# Antibody variants against a DNA-binding protein from Enterobacterales

Target sequence: MITLDIKEFSMLLGIRESEIYHHIRKGIPINGVPFPKPLKQIKTHRFNYEEVMRFIEDLKGKGEL

Starting heavy (HC) and light (LC) variable domains, each numbered sequentially: VH: EVQLLESGGGLVRPGGSLRLSCAASEFTFSKYTMVWVRQAPGKGLEWVSAIKGKDGKTYYADSVKSRFTISRDNSKNTLYLQMNSLRAEDTAVYYCARQGSSNQPSLALWGRGTLVTVSS VL: QSVLTQPPSVSAAPGQKVAVSCSGSSSIIRLMWISWYQQLPGTAPKLLIYDNNKRASGIPDRFSGSKSGTSATLGITGLQTGDEADYYCGTKEIVSAIHVFGGGTRLTVL

Predicted structure:
């Protein structure tokens, strides 16, 4: 299973790591797209790559608004 | 038939200020993220700043942060770049560009550019 | 080092084909929109390819884009002397309006 850490995800989205922590903790979507949940069994916050890929694909579908 | 036209470039001394304008026509200006890209003589393209259409959120390259201010006047279909505390390394052609309107954010529309020269 | 890396130059003869590479991390190349821009001498950049492999309006099909692994590629076939230009790859961060360009590649048609 391929995973991403917070730093990599921050770079891809173009938002600060603190904003990613905020989305995780509060469950806040971006542009109505649910934010991925980190893998629970890993002590550092990591995300499933395929789930991130789907999230990004869904965000791309929302367009520039 | 130009859709983006930059103006306001010129020669200025270090520490000086200039305001660039970009007049937009033939599209719904307020919908689009607008972007400034610069190119120093003989160098590559460098993204400078952007302002989103929907929420007006602004973004700046680290090299210009706190010195440059991007803004827009949707009633005049005009994008601005206020450049303060100019340095020699800010010498470049400044291009205005429009980011794509849908799920494809490339820079499809570019102005002709305006030259800014910062020299003693 | 730049997020997107391009060779400084490439050359080929008229009528031949050439590839211009744009290297980045696997995450960037796989997940982001890759665009290609042509800048003819003394002119503004012009969009050639958007969304990795789609030609912009009016761009002939001898220009193509692809990506694989850590690299995106602009392909140009049937080279003409008028193709002599600087070529840039570019992308945008997914949520922000921050754009990133490669360093550019000068194509010489010999």
């Amino acid at each position: 299973m391929i995973t991403l850490d917070i730093k990599e995800f921050s770079m891809l989205l173009g938002i600060r790591e603190s904003e990613i922590y905020h989305h995780i903790r509060k469950g806040i979507p971006i542009n109505g797209v649910p934010f991925p949940k980190p893998l629970k069994q890993i002590k550092t916050h990591r995300f499933n790559y395929e789930e991130v890929m789907r999230f990004i694909e869904d965000l791309k579908g929302k367009g520039e608004l | 038939e130009v859709q983006l036209l930059e103006s306001g470039g010129g020669l200025v001394r270090p520490g000086g200020s200039l305001r660039l304008s970009c007049a937009a026509s033939e599209f719904t200006f307020s919908k689009y993220t607008m972007v400034w890209v610069r190119q120093a003589p003989g160098k590559g393209l460098e993204w400078v700043s952007a302002i989103k259409g929907k929420d007006g959120k602004t973004y700046y390259a680290d090299s210009v942060k706190s010195r440059f201010t991007i803004s827009r006047d949707n009633s005049k279909n005009t994008l601005y770049l206020q450049m303060n505390s100019l340095r020699a390394e800010d010498t470049a052609v400044y291009y205005c560009a429009r980011q794509g309107s849908s799920n494809q954010p490339s820079l499809a529309l570019w102005g002709r550019g305006t030259l800014v020269t910062v020299s003693s | 080092q730049s997020v997107l890396t391009q060779p400084p130059s490439v050359s080929a003869a008229p009528g031949q084909k050439v590839a211009v590479s744009c290297s980045g991390s696997s995450s960037i190349i796989r997940l982001m929109w890759i665009s290609w821009y042509q800048q003819l001498p003394g002119t503004a950049p012009k969009l050639l390819i958007y969304d990795n492999n789609k030609r912009a309006s009016g761009i002939p099909d001898r220009f193509s884009g692809s990506k694989s692994g850590t690299s995106a590629t602009l392909g140009i076939t049937g080279l003409q002397t008028g193709d002599e230009a600087d070529y840039y790859c570019g992308t945008k961060e997914i949520v922000s309006a921050i754009h990133v360009f490669g360093g550019g590649t000068r194509l010489t048609v010999l």

All structures and all effects of sequence changes described here were computed, not measured.

## CDR-L1 and the target's helices

The first variant carried LC Trp33→Phe, at a CDR-L1 position that rested against target Lys60. Predicted binding was greatly improved, and this variant became the parent. Phe33 lay on target Met53 and Ile56, while LC Leu31 traded those residues and Leu12 for target Leu4. LC Ser27 gained a hydrogen bond, and LC Arg30 a salt bridge, to target Glu8. The smaller ring probably let the loop settle differently on this hydrophobic surface.

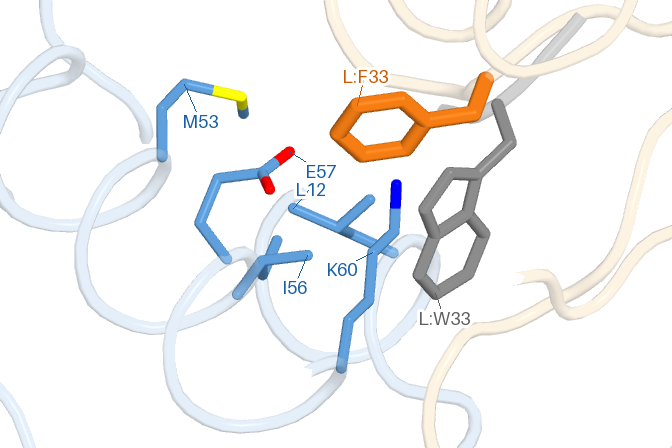
LC Trp33→Phe near target Met53, Ile56 and Lys60, with the old binder laid onto the new pose (old side chain gray, new one orange, target residues blue). Here and below, any dashes link polar atoms that lie close in one sampled model; a bond that most other predictions lack is treated as absent in the text.

LC Leu31→Phe enlarged a side chain that touched target Leu4, Glu8, Met11 and Tyr49. Computed binding went down. The ring reached target Ile2 but left Met11, and the LC Arg30 salt bridge disappeared. In this parent, accommodating the ring may have cost more than it returned.

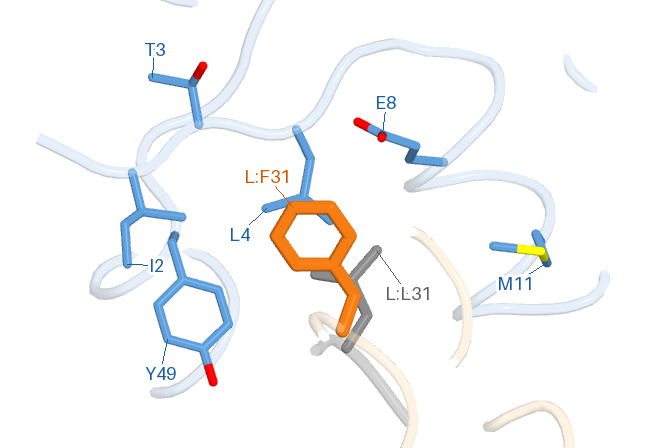
LC Leu31→Phe beside target Ile2, Leu4, Glu8, Met11 and Tyr49.

Next door, LC Met32→Tyr replaced a flexible side chain lying on target Met11 and Leu12. The variant was predicted to bind far more weakly, and no reliable pose emerged. A rigid, bulky ring may not fit where methionine could bend.

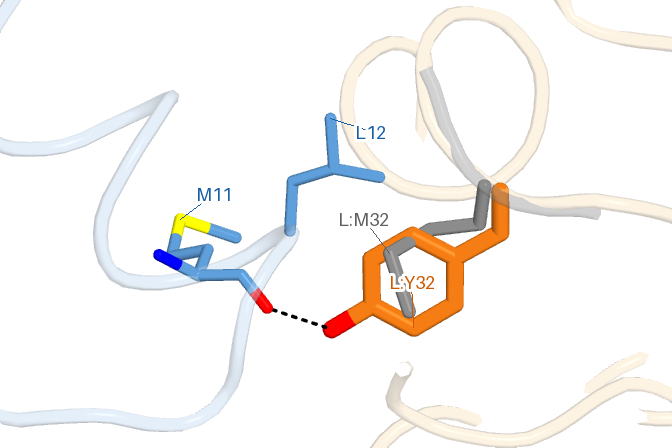
LC Met32→Tyr with target Met11 and Leu12.

## CDR-H3 and the target's C-terminal tail

HC Ser102→Phe + LC Ile28→Leu altered a CDR-H3 residue touching target Gly63 and a CDR-L1 residue touching target Met11. Predicted binding was sharply reduced. The complex could not be modelled with confidence, and neither replacement could be singled out as the cause.

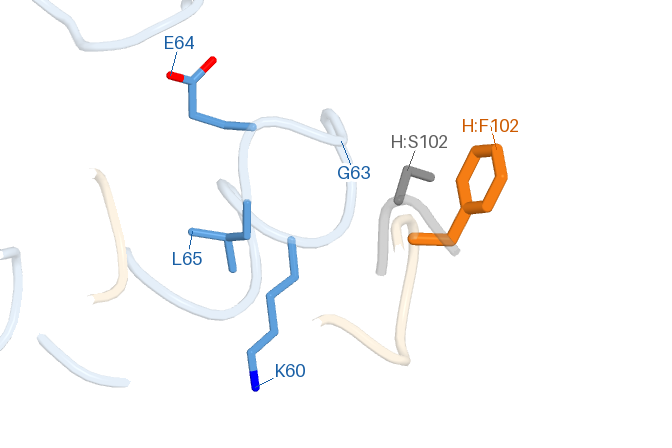
HC Ser102→Phe near target Lys60, Gly63, Glu64 and Leu65.

HC Ser102→Asp put a charge on the same neighbor of target Gly63. This was expected to reduce affinity. Asp102 found no lasting partner, HC Lys54 left target Leu65, and LC Leu31 left target Met11. A small, neutral residue may sit more comfortably beside this tail.

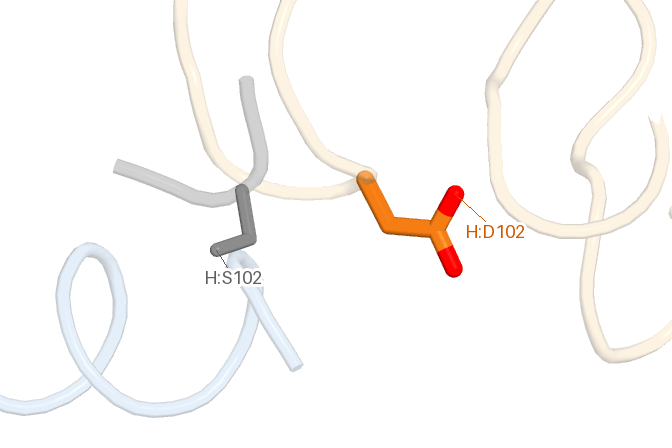
HC Ser102→Asp, with the old binder laid onto the new pose and no target residue near enough to draw.

## The light-chain loops around target Glu8 to Gly14

In CDR-L3, LC Ser96→Arg changed a residue that touched target Gly14 and made a backbone-to-backbone hydrogen bond with target Leu13. Computed binding fell steeply, leaving no dependable pose. Such close backbone pairing probably leaves little room for a long, charged side chain.

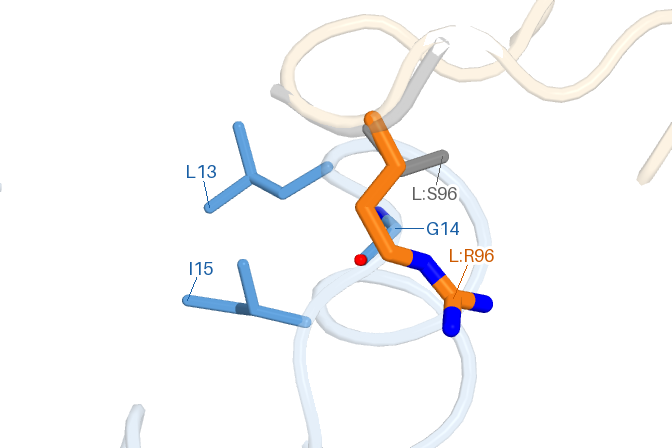
LC Ser96→Arg beside target Leu13, Gly14 and Ile15.

LC Arg30→Ile removed the side chain that formed a salt bridge with target Glu8 and a hydrogen bond to the backbone of target Thr3. Predicted binding was much reduced, and the binder's placement became uncertain. Isoleucine can make neither bond, and its branching may also have disturbed the loop.

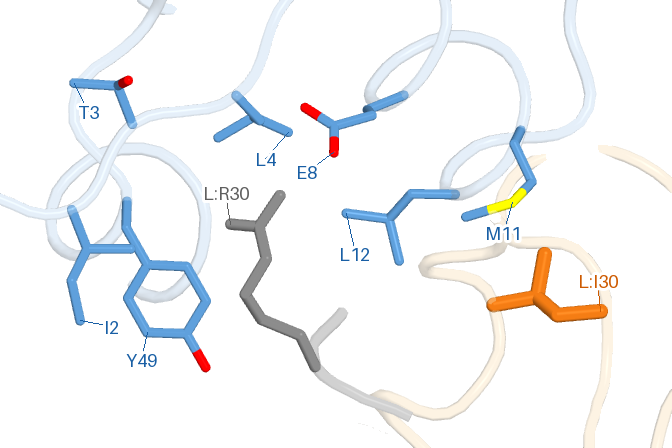
LC Arg30→Ile near target Thr3, Glu8 and Tyr49, with the variant laid onto the parent's pose.

LC Ile94→Arg came next. The isoleucine had nestled against target Leu12, Leu13 and Ile56, while its backbone bonded to the backbones of both leucines. A large loss of affinity was predicted, with no trustworthy pose. Burying a charge among these hydrophobic side chains would probably be costly.

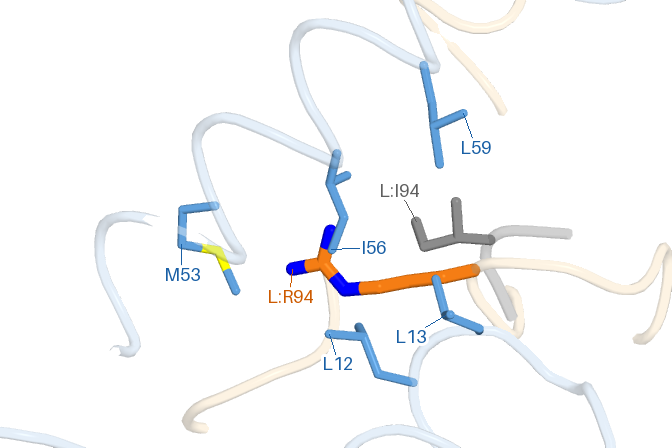
LC Ile94→Arg among target Leu12, Leu13, Met53, Ile56 and Leu59, with the variant laid onto the parent's pose.

LC Ser27→Asp replaced a hydrogen-bond partner of target Glu8. The variant was predicted to bind more weakly. Asp27 brought its negative charge close to that of Glu8, suggesting repulsion, and LC Met32 lost touch with target Met11.

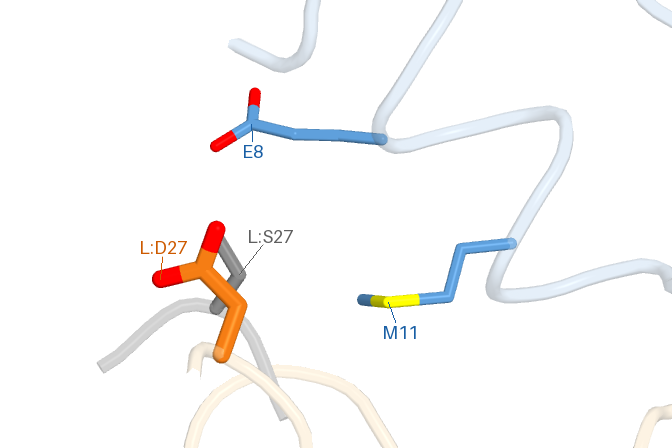
LC Ser27→Asp with target Glu8 and Met11.

## Around target Lys60 and Leu65

HC Lys54→Ser + LC Asp51→Tyr changed both CDR2 loops. Lys54 had leaned on target Leu65, and Asp51 had formed a salt bridge with target Lys60, though close to the like-charged target Glu57. Computed binding went down heavily. Neither new residue held a steady contact, the pose shifted, and HC Thr33 lost its hydrogen bond to target Glu64. The missing salt bridge may have mattered, but the two replacements were not tested separately.

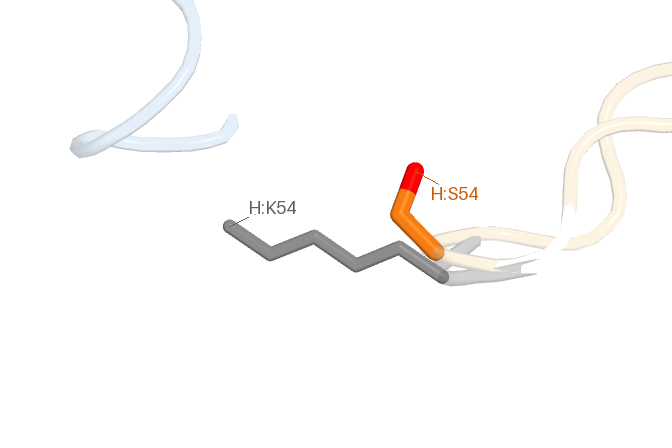
HC Lys54→Ser, with the old binder laid onto the new pose and no target residue within drawing range.

In HC Pro105→Ser + LC Ile94→Phe, the proline had only grazed target Lys60, whereas the isoleucine had contacted target Leu12, Leu13 and Ile56. The pair was expected to reduce affinity greatly. Ser105 made no stable contact. Phe94 reached target Met53 and Leu65 but lost Leu13, backbone bond included, and the binder moved, again breaking the HC Thr33 bond. The ring may have been too large, although the serine could share responsibility.

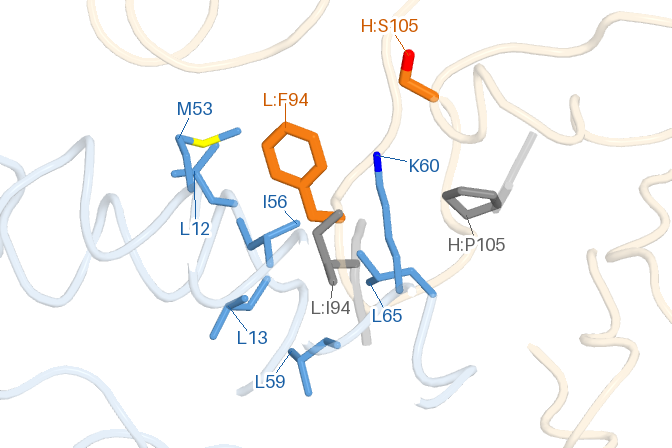
LC Ile94→Phe + HC Pro105→Ser near target Leu12, Leu13, Ile56, Lys60 and Leu65.

## CDR-L3 beside target Met11

LC Glu93→Gln removed the charge from a residue resting on target Gly14. Predicted binding was improved, and the variant became the new parent. Gln93 kept that contact, packed against target Met11 and hydrogen-bonded to its backbone. An amide can donate a hydrogen bond to a backbone carbonyl, which a carboxylate cannot, and this probably helped. LC Val3, in the framework, also met target Met11, and LC Leu31 regained target Leu12. LC Ser27 and Arg30 both lost their bonds to target Glu8, so those bonds appeared dispensable here.

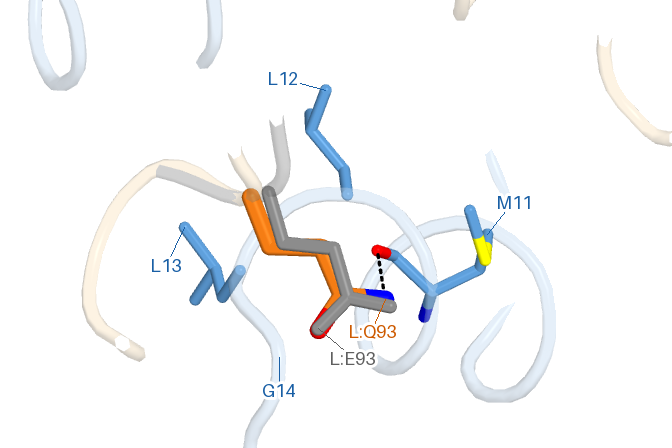
LC Glu93→Gln beside target Met11, Leu12, Leu13 and Gly14.

LC Phe33→Glu + LC Gln93→Trp replaced the ring that now lay on target Ile56 and Lys60, along with the amide bonded to target Met11. Computed binding dropped a long way. Glu33 formed a salt bridge with Lys60 but left Ile56, and Trp93 covered Met11, Leu12 and Gly14 without the hydrogen bond. LC Leu31 and Val95 also lost target Leu4 and Ile30, respectively. The new contacts apparently did not make up for the old, though either replacement could have been responsible.

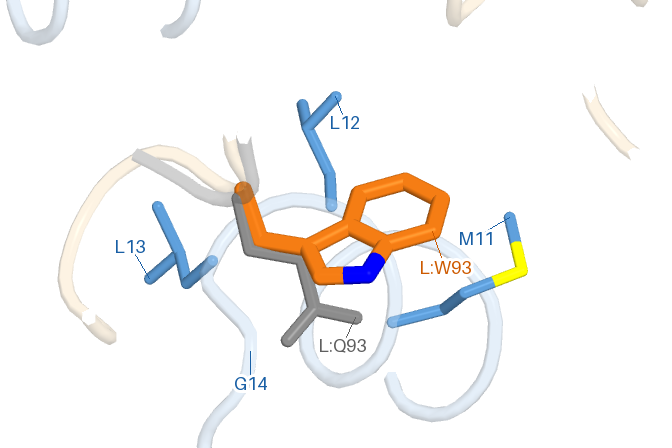
LC Gln93→Trp with target Met11, Leu12, Leu13 and Gly14.

## CDR-H3 and CDR-L1 on either side of the site

HC Asn103→Asp added a charge to a residue touching target Gly63. Predicted binding was essentially unchanged, and the parent was kept. Asp103 only brushed target Lys60 and formed no salt bridge, which suggests that a nearby opposite charge is not enough.

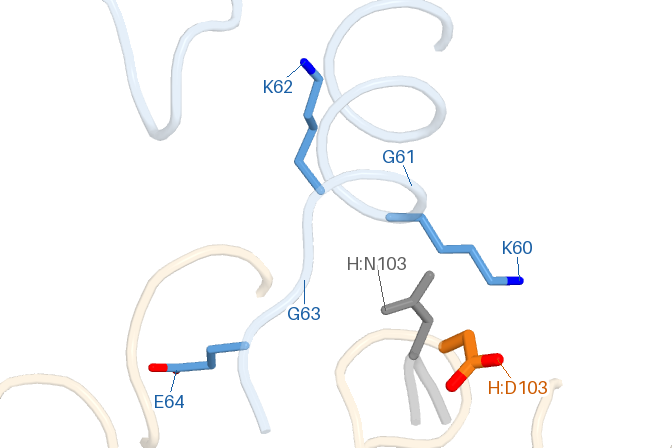
HC Asn103→Asp near target Lys60, Gly63 and Glu64.

LC Leu31→Phe was then tried again, with the leucine now contacting target Leu4, Leu12, Tyr49, Met53 and Ile56. This time computed binding went up, and the variant became the parent. Phe31 gave up Ile56 but added Ile2, Thr3 and Val52, bridging the target's N-terminal strand and a helix. LC Ile28 also gained target Leu4 and Glu8. The two parents that received this replacement differed only at LC position 93, so Gln93 may have positioned the loop to suit the ring. It also left no Arg30 salt bridge to lose.

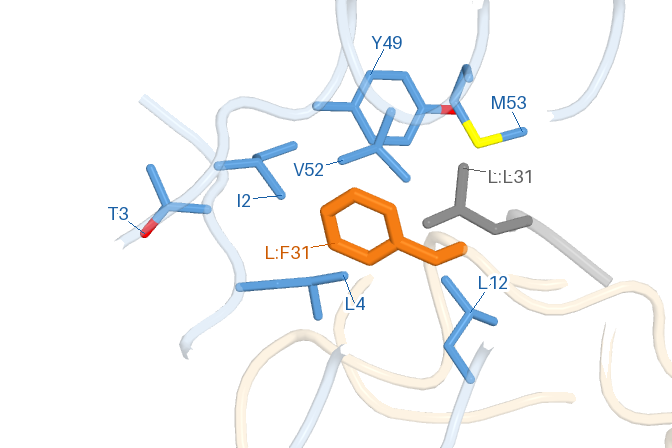
LC Leu31→Phe among target Ile2, Leu4, Leu12, Tyr49, Val52 and Met53.

HC Asn103→Val replaced a residue that had no consistent target contact in this parent. Computed binding stayed about level, and the replacement was not kept. Val103 did touch target Lys60, but like the aspartate result, this suggested a tolerant, peripheral position.

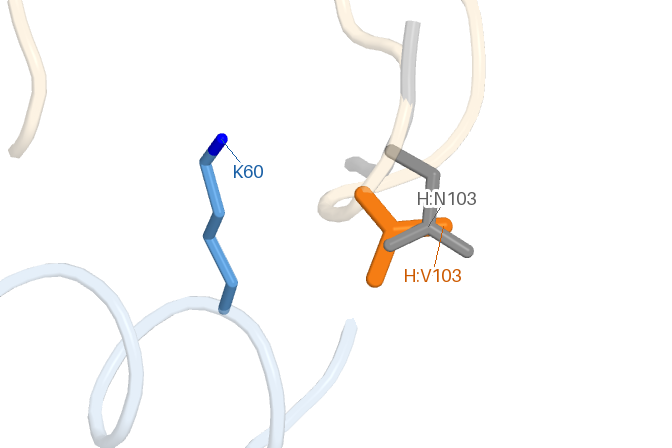
HC Asn103→Val with target Lys60.

HC Pro105→Leu + LC Phe33→Leu paired a proline that had no steady contact with a ring lying on target Met53, Ile56 and Lys60. The variant was predicted to bind more tightly, and both replacements were kept. Leu105 packed against target Leu65, and HC Gln99 gained a hydrogen bond to that residue's backbone, while Leu33 only skimmed Ile56 and Lys60. A firmer hold on the tail is a plausible reason, but neither replacement was tested alone.

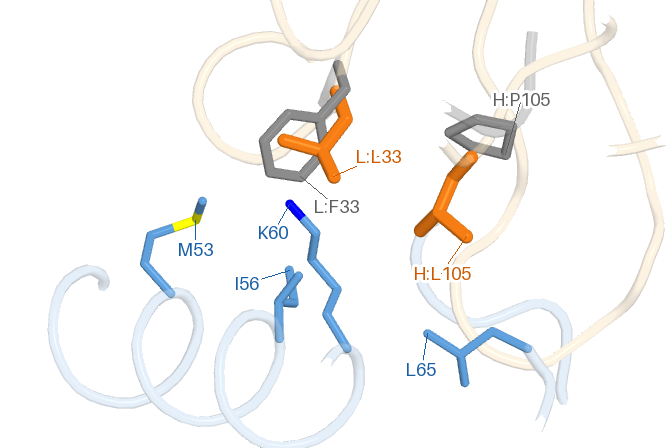
LC Phe33→Leu + HC Pro105→Leu near target Met53, Ile56, Lys60 and Leu65.

## The whole interface

That last variant was the best overall. It carried LC Leu31→Phe + LC Trp33→Leu + LC Glu93→Gln + HC Pro105→Leu, had a confidently modelled interface, and was predicted to bind far more tightly than the starting design.

Final sequences: VH: EVQLLESGGGLVRPGGSLRLSCAASEFTFSKYTMVWVRQAPGKGLEWVSAIKGKDGKTYYADSVKSRFTISRDNSKNTLYLQMNSLRAEDTAVYYCARQGSSNQLSLALWGRGTLVTVSS VL: QSVLTQPPSVSAAPGQKVAVSCSGSSSIIRFMLISWYQQLPGTAPKLLIYDNNKRASGIPDRFSGSKSGTSATLGITGLQTGDEADYYCGTKQIVSAIHVFGGGTRLTVL

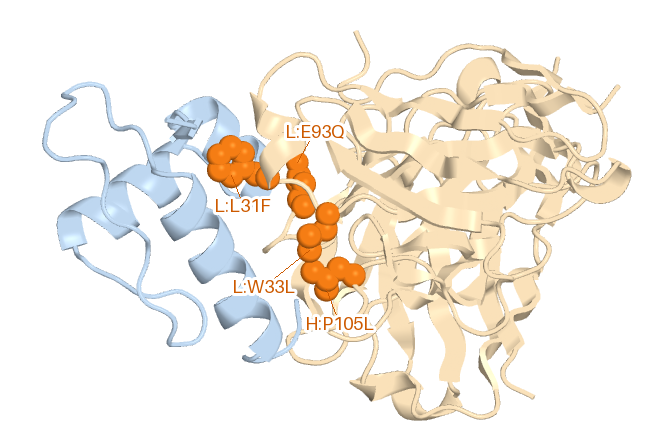
The final complex, with the target pale blue, the binder pale orange and side chains that differ from the start shown as orange spheres.

## What this target wants from a binder

The predictions favor a CDR-L3 whose residues 94 to 96 pair backbone to backbone with target Leu12 and Leu13. They favor a branched hydrophobic residue at LC 94, a small one at LC 96 and a neutral hydrogen-bond donor at LC 93 for the backbone of target Met11. LC Val95 adds hydrophobic contact with target Leu13, Ile15 and Ile30.

In CDR-L1, they favor phenylalanine at LC 31 between target Leu4, Leu12, Tyr49 and Met53, though only in the presence of Gln93. LC 33 suits a hydrophobic residue smaller than tryptophan, and LC 32 and 30 fared better with methionine and arginine than with the alternatives tried.

At the target's C-terminal end, the favored design keeps the salt bridge from LC Asp51 to target Lys60, hydrogen bonds from HC Thr33, Gly53 and Lys54 to target Glu64, and HC Leu105 against target Leu65. HC 103 appears permissive.

The predictions disfavor arginine at LC 94 or 96, tyrosine at LC 32, and aspartate at HC 102 or at LC 27 beside target Glu8.